# A nanobody against a Streptomyces SDR family oxidoreductase

Target oxidoreductase, possibly a single domain of the protein: MTAPPLSGLRAVVTGGASGIGLAVARMLDAHGVAVAVLDRNADAVPGTLTALRADVGDDASVREAVGAAAATLGGIDILVNNAGIGAAGTVEDNPDDQWHDVLDVNVLGVVRTTRAALPPL

Starting nanobody: EVQLVESGGGLVQTGGSLRLSCTASGSTSRLQAMGWYRQVPGTQYELVAGITNGGYINYEDSVKGRFTISRDNAKNTLYLQMNSLKPEDTGMYYCAGLIRGSGRLSWGQGTQVTVSS

Here is the predicted structure of the unmutated complex.
């Protein structure tokens, strides 16, 4: 039996505090994926999941939260864009932001980053 | 709001060991993840090791097998045991934490690690 293809991967799920997004986040977590949920209602996310507040209508908010998620997990392998955030390019104005390597997918995709870029203090 | 204070850095020879500590205070009940990050001179910050409340632990590839992250929840303290240190491990090491409901990390002041050849 080979290891499950998802185990050990790192995922970001937008709109993951309720509905389909939460169901996806829980399914990924159950398969050994390290999950970070981005939602405007981050406090509603179950406490066993990492949750970040993000206003998906605000590009700066999304960029910051994705960056923090990548920094927390050590990178991102999968982006589940359940909340319909804009294409990765629309939030890539920061030259040190490696998350612009993230593919814009609607439900489930494979995105690989080698390292999150962090802003200087 | 959380405050993070690092300690344990210093000068050590190649092959040596150091143990970093990061003590959290303030709104610590809302911490959902913590990690150690480093800035090597002339480079960007990178995650060295991180741990989430869900139990996920991640290490940068170059430190796997040499560094161990751990957390003492009773003391709100995060540790990084650094063994078999190399000159390329030299840098400023920062503790950071993620507060639930935040969209950004909270950072400590940093502690310098210098590994001489």
């Amino acid at each position: 039996m080979t290891a499950p293809p998802l185990s050990g991967l790192r995922a970001v799920v937008t709109g993951g505090a309720s509905g389909i997004g939460l169901a996806v986040a829980r399914m990924l977590d159950a398969h050994g994926v390290a999950v970070a949920v981005l939602d405007r209602n981050a406090d509603a996310v179950p406490g066993t999941l990492t949750a970040l507040r993000a206003d998906v209508g605000d590009d700066a908010s999304v960029r910051e939260a994705v960056g923090a998620a990548a920094a927390t997990l050590g990178g991102i392998d999968i982006l589940v864009n359940n909340a319909g955030i804009g294409a990765a390019g629309t939030v890539e104005d920061n030259p040190d932001d490696q998350w612009h390597d993230v593919l814009d997918v609607n439900v489930l995709g494979v995105v690989r980053t080698t390292r999150a870029a962090l802003p200087p203090l | 709001e959380v405050q993070l204070v690092e300690s344990g850095g210093g000068l050590v020879q190649t092959g040596g060991s150091l143990r970093l500590s990061c003590t959290a205070s303030g709104s610590t009940s809302r911490l959902q993840a913590m990690g150690w990050y480093r800035q090597v001179p002339g480079t960007q910050y990178e995650l060295v090791a991180g741990i989430t409340n869900g139990g996920y632990i991640n290490y940068e590839d170059s430190v796997k097998g040499r560094f161990t992250i751990s957390r003492d929840n009773a003391k709100n303290t995060l540790y990084l045991q650094m063994n078999s240190l190399k000159p390329e491990d030299t840098g400023m090491y920062y503790c950071a934490g993620l507060i639930r409901g935040s969209g950004r990390l909270s950072w400590g002041q940093g502690t310098q690690v210098t590994v001489s050849s």

The site on the target includes a strand running from Thr50 to Arg53, the preceding loop and Asp43, a helical surface from Glu64 to Leu73, and nonpolar residues at the end of the chain. The nanobody meets it with all three CDR loops and part of its framework. Numbering runs sequentially along each chain and follows no antibody scheme.

Every structure and every effect on binding described here comes from computation, not experiment. Each design is compared with the parent, the best design up to that point.

## CDR3 and CDR1 along the target's loop and strand

If you make R100L in this binder, predicted binding drops sharply. Arg100, in CDR3, hydrogen-bonds to the backbone of the target's Val45, Gly47 and Leu49, whereas the leucine variant cannot be placed reliably. A leucine side chain has no donor to offer backbone carbonyls, which may explain the loss.

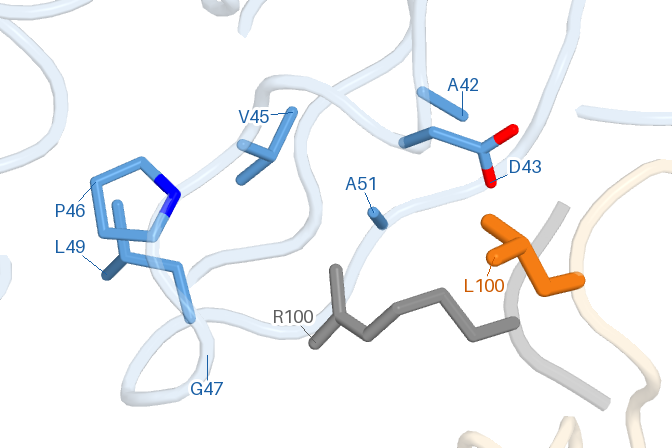
R100L near the target's Val45, Gly47 and Leu49, with the old side chain gray, the new one orange and target residues blue. Here and below, any dashes link polar atoms that lie close in one sampled model; the text follows the consensus of the predictions, so the two can differ.

Q32Y is a probable large impairment. Gln32, in CDR1, lies against the target's Thr50 and Ala51 and hydrogen-bonds to the Ala51 backbone. With tyrosine the binding mode is uncertain, and a rigid ring seems unlikely to reproduce the fit of a slender amide.

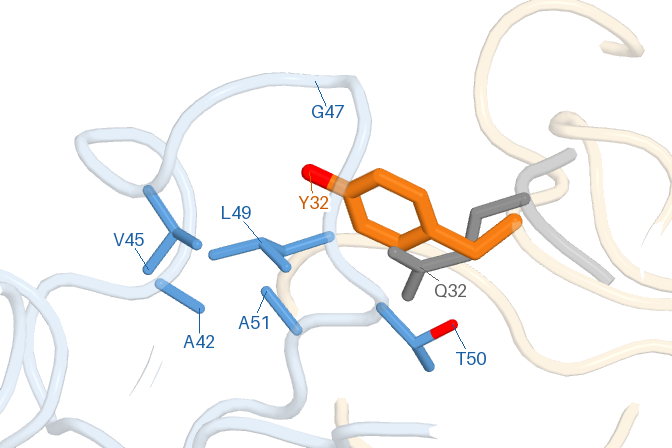
Q32Y laid onto the parent's pose, near the target's Thr50 and Ala51.

The variant R100K+G103P brings a predicted gain in affinity and becomes the parent. Lys100 keeps the hydrogen bond to the target's Val45 backbone, gives up those to Gly47 and Leu49, and rests against Asp43. Pro103 lies against the target's Arg53, which glycine only grazes, and the binder's Gly101 gains a backbone hydrogen bond with Ala51. Lysine may suit the acidic neighborhood and proline may stiffen CDR3, but this design cannot divide the credit.

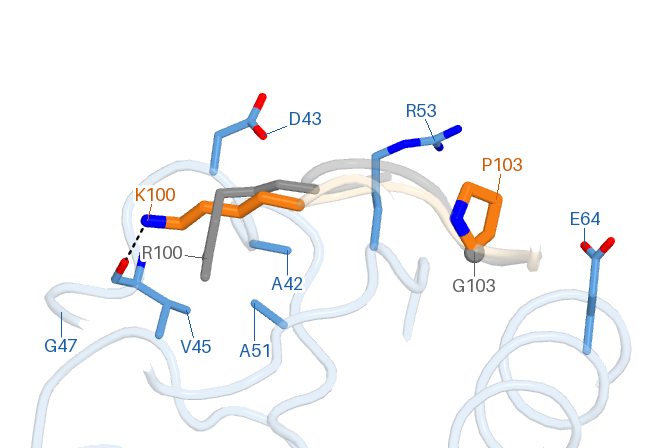
R100K+G103P with the target's Asp43, Val45 and Arg53.

The binder bearing G101I is predicted to fall far short of the parent. Gly101 pairs backbone to backbone with the target's Ala51 and Arg53, and the isoleucine variant finds no dependable placement. Such pairing needs a close approach, which a bulky, branched side chain could obstruct.

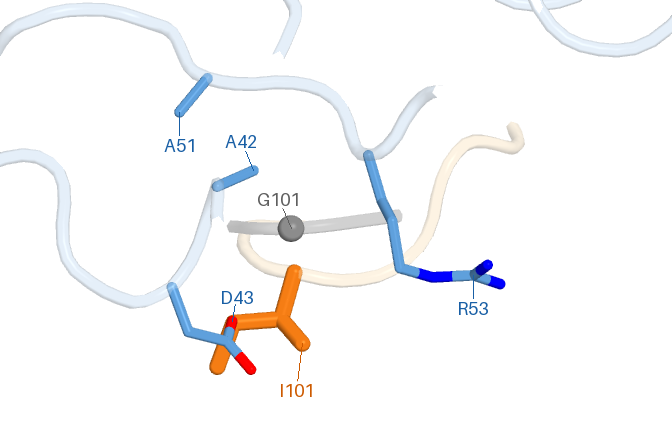
G101I laid onto the parent's pose, near the target's Ala42, Asp43, Ala51 and Arg53.

Engineered into the parent, Q32H+R104K greatly loosens predicted binding. The mutations replace both Gln32, which bonds to the target's Ala51 backbone, and CDR3's Arg104, which forms a salt bridge with the target's Glu64. Both replacements are polar, but their hydrogen-bonding geometry differs. The complex is too uncertain to show which change matters more.

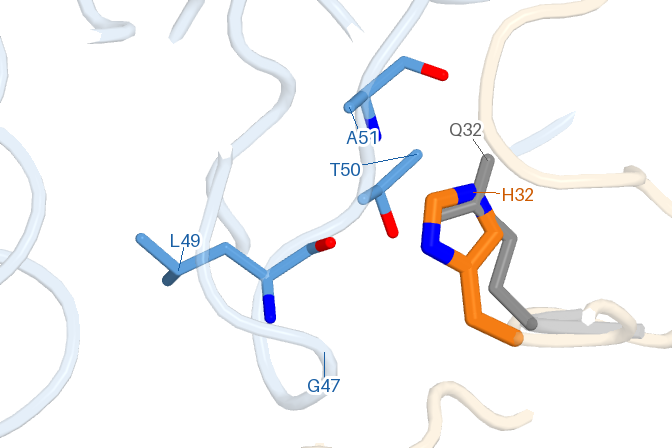
Q32H beside the target's Thr50 and Ala51.

If you make G101A, predicted binding goes up, and this design becomes the parent. Ala101 keeps the backbone pairing with the target's Ala51 and Arg53, adds a further hydrogen bond to Arg53, and nestles against Ala42 and Asp43. A methyl group appears to fill a space too small for isoleucine. Elsewhere, the binder's Lys100 and Tyr56 gain hydrogen bonds to the backbone of Asp43 and Leu73 respectively, and its Trp107 gains contact with Leu121.

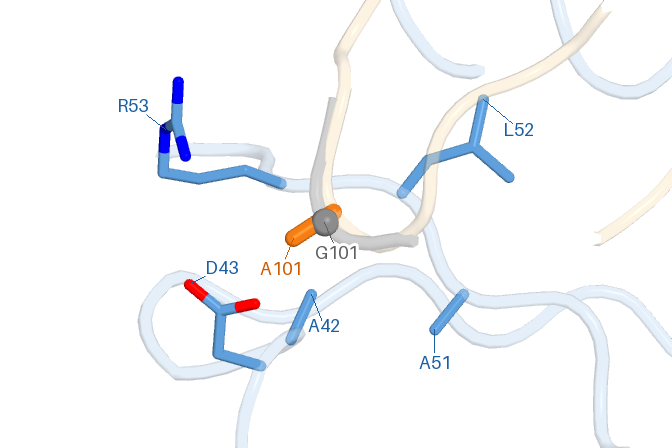
G101A with the target's Ala42, Asp43, Ala51 and Arg53.

## CDR2 and the neighboring loops

Q32V+N58F is a probable severe impairment. In the parent, Gln32 hydrogen-bonds to the target's Ala51 backbone, and Asn58 of CDR2 does the same at Leu73. Neither new side chain can form such a bond, a plausible reason for the loss, although no trustworthy structure emerges and the effects cannot be separated.

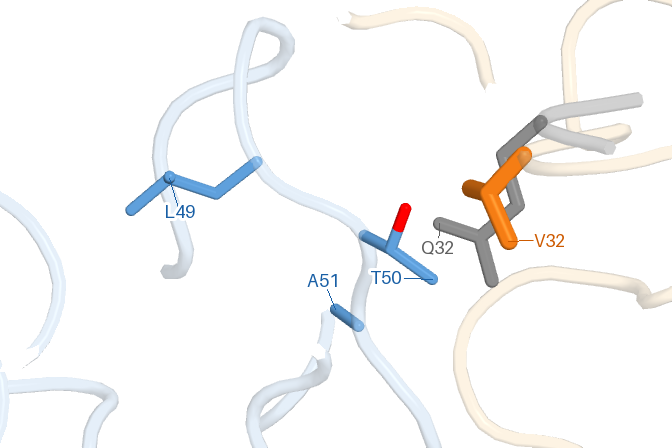
Q32V beside the target's Leu49, Thr50 and Ala51.

The variant L98H+A101I shows a large predicted loss of affinity, with its position on the target unresolved. CDR3's Leu98 normally makes a nonpolar contact with the target's Leu52, which a polar histidine may suit less well. Yet isoleucine at 101 fares badly alone in an earlier parent, so crowding there could be explanation enough.

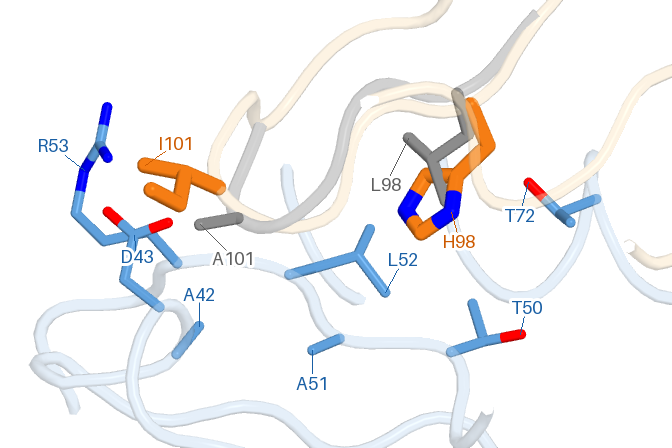
L98H+A101I laid onto the parent's pose, near the target's Ala42, Asp43 and Leu52.

The binder bearing N53F is predicted to perform about like the parent, which is retained. Asn53 of CDR2 rests against the target's Thr48, while phenylalanine only brushes it. The binder also loses the hydrogen bond from Tyr56 to Leu73 and the backbone pairing of Ala101 with the target's Arg53. Position 53 of the binder seems peripheral, and the contacts do not explain why those losses cost so little.

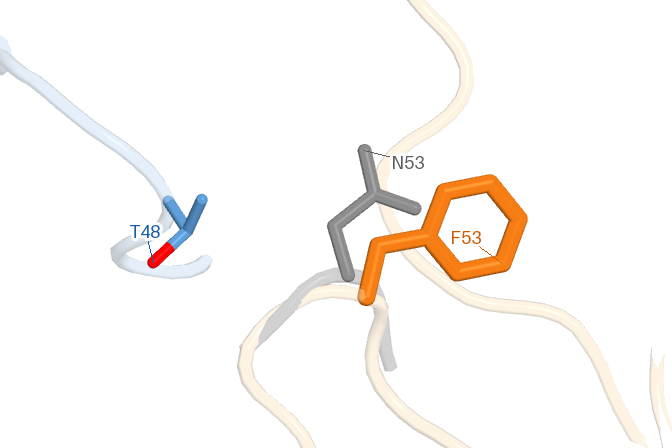
N53F next to the target's Thr48.

Introduced into the parent, N58F+R104K markedly weakens modelled binding. Phe58 trades the hydrogen bond to the target's Leu73 backbone for contact with Gly74. Lys104 keeps a positive charge but hardly reaches Glu64, so the salt bridge disappears, perhaps for want of arginine's length. The framework's Leu47 and Trp107 also lose contact with the target's Gly74 and Leu121 respectively. Either mutation, or both, could be responsible.

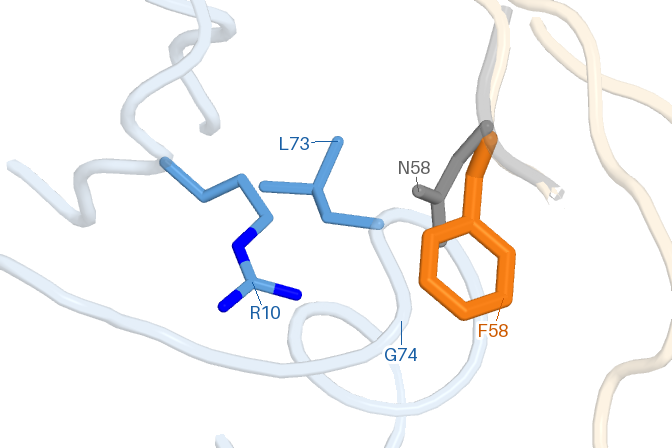
N58F near the target's Leu73 and Gly74.

If you make Y56M, expected binding goes down steeply. Tyr56, in CDR2, lies against the target's Arg10, Ala34 and Leu73 and hydrogen-bonds to the Leu73 backbone. The methionine variant has no well-defined placement, suggesting that a flexible nonpolar chain cannot stand in for a flat ring with a hydroxyl.

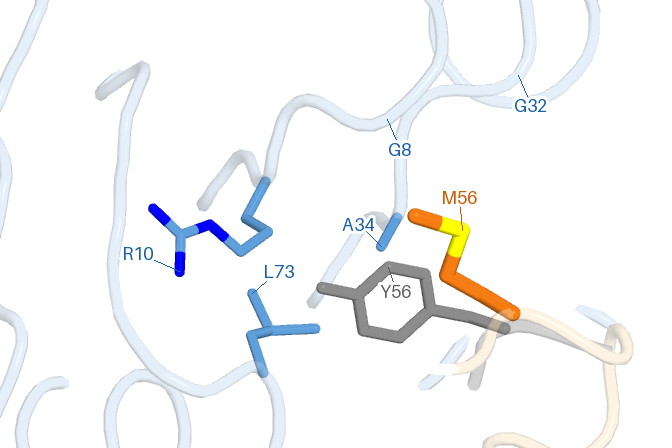
Y56M among the target's Arg10, Ala34 and Leu73.

## CDR3 between Asp43 and Glu64

A101S is a probable major impairment. Ser101 retains the bonds to the target's Ala51 and Arg53 and adds hydrogen bonds to Asp43, but loses alanine's snug contact with Ala42 and Asp43. The binder's Tyr94 gains contact with Leu121, while its Asn53 leaves Thr48. These changes do not readily account for so large a drop. Possibly the new bonds fail to repay the cost of removing water from a hydroxyl in a tight space.

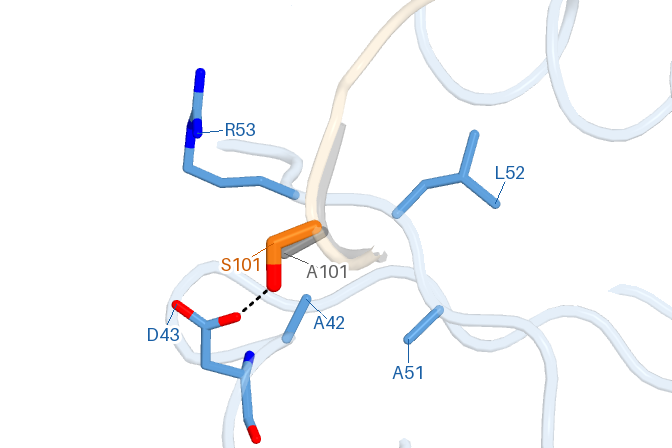
A101S with the target's Ala42, Asp43, Ala51 and Arg53.

The variant K100D+R104I gives a heavy predicted loss of affinity and no credible model of the complex. Lys100 normally bonds to the backbone of the target's Asp43 and Val45, and Arg104 pairs with Glu64. Aspartate would bring negative charge near Asp43, and isoleucine cannot form a salt bridge, so either could contribute.

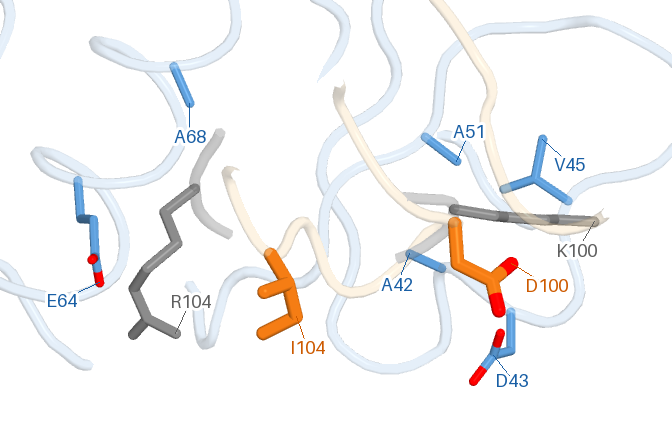
K100D+R104I laid onto the parent's pose, near the target's Asp43, Val45 and Glu64.

The binder bearing K100R is predicted to underperform the parent by a wide margin. The restored arginine bonds to the backbone of the target's Val45, Pro46 and Leu49 but lacks lysine's contacts with Asp43. The binder's Asn53 and Trp107 lose their contacts with Thr48 and Leu121, and Tyr56 loses its hydrogen bond to Leu73. With Ala101 and Pro103 present, lysine is therefore favored, perhaps because the larger guanidinium group shifts how the nanobody sits.

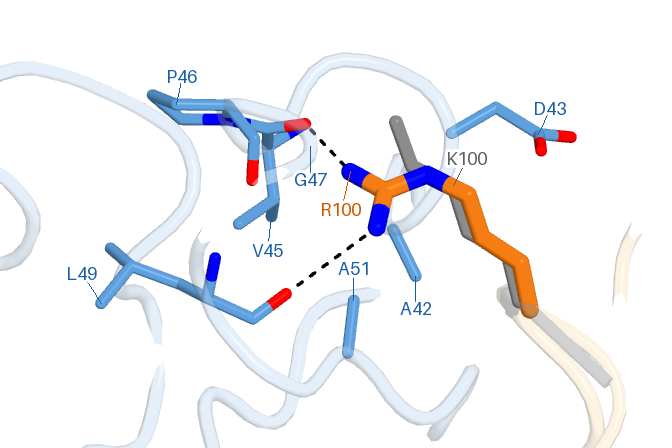
K100R with the target's Asp43, Val45, Pro46 and Leu49.

Built into the parent, the S102H mutation strongly loosens predicted binding. Serine and histidine alike only skim the target's Ala51, Leu52 and Arg53, and the binder's Leu47 loses contact with Gly74. The local contacts leave the result unexplained, though a change in CDR3 shape is possible.

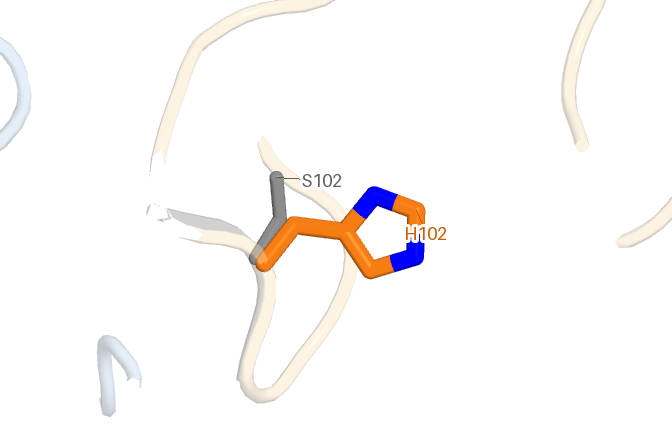
S102H, with no target residue close enough to be drawn.

## CDR2 and CDR1 near Thr48 and Asp43

If you make G54L, predicted binding falls a long way. Gly54, in CDR2, has only glancing contact with the target's Thr48, and the leucine variant cannot be positioned with any certainty. Glycine may permit a backbone turn, or a close approach, that a large side chain prevents.

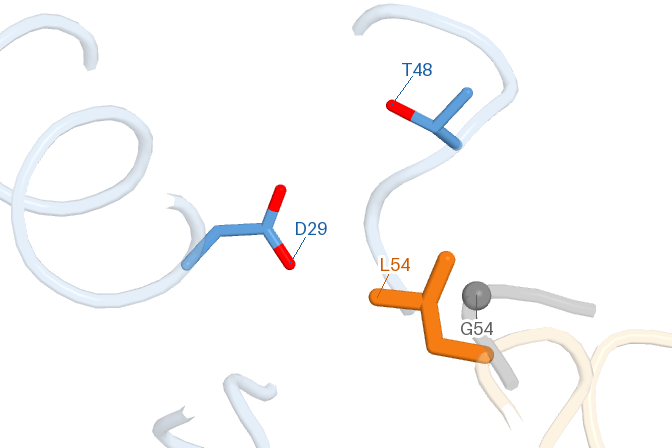
G54L near the target's Asp29 and Thr48.

R30Y+G54H is a probable large impairment. Tyrosine cannot keep the salt bridge between CDR1's Arg30 and the target's Asp43, and histidine again puts bulk in place of Gly54. The resulting complex is unreliable, and since position 54 already appears sensitive, the share of R30Y is unknown.

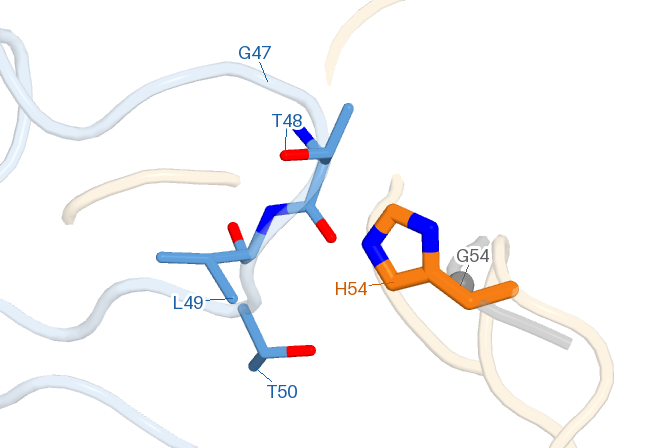
G54H near the target's Gly47, Thr48 and Leu49.

## The complete interface

The best design overall carries R100K+G101A+G103P. It is predicted to bind far better than the starting nanobody, and its interface is modelled with confidence.

Final nanobody: EVQLVESGGGLVQTGGSLRLSCTASGSTSRLQAMGWYRQVPGTQYELVAGITNGGYINYEDSVKGRFTISRDNAKNTLYLQMNSLKPEDTGMYYCAGLIKASPRLSWGQGTQVTVSS

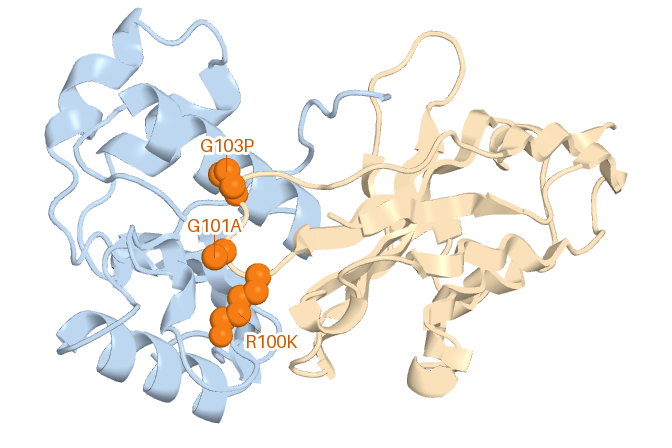
The final complex, with the target pale blue, the binder pale orange and the side chains that differ from the start shown as orange spheres.

The predictions favor a CDR3 that pairs its backbone with the target's Ala51 and Arg53. Binder position 101 does best with a small nonpolar side chain, alanine, against Ala42 and Asp43. Position 100 does best with lysine reaching the backbone of Asp43 and Val45. Pro103 accompanies them, although its own contribution is not isolated.

Around this core, the predictions favor keeping the binder's Gln32 amide at the target's Ala51 and its aromatic Tyr56 at Arg10, Ala34 and Leu73. The salt bridges of Arg30 to Asp43 and Arg104 to Glu64, the Asn58 hydrogen bond to Leu73 and the Leu98 contact with Leu52 also seem worth keeping, though these residues are only changed alongside others. The framework's Tyr37, Tyr45, Leu47 and Trp107 add contacts whose importance is untested.

The models argue against bulk at binder positions 54, 101 and 102, a hydroxyl at 101, and leucine or a return to arginine at 100, while position 53 tolerates phenylalanine. At this site, close fit appears to count for more than simply keeping a charge or adding a hydrogen bond.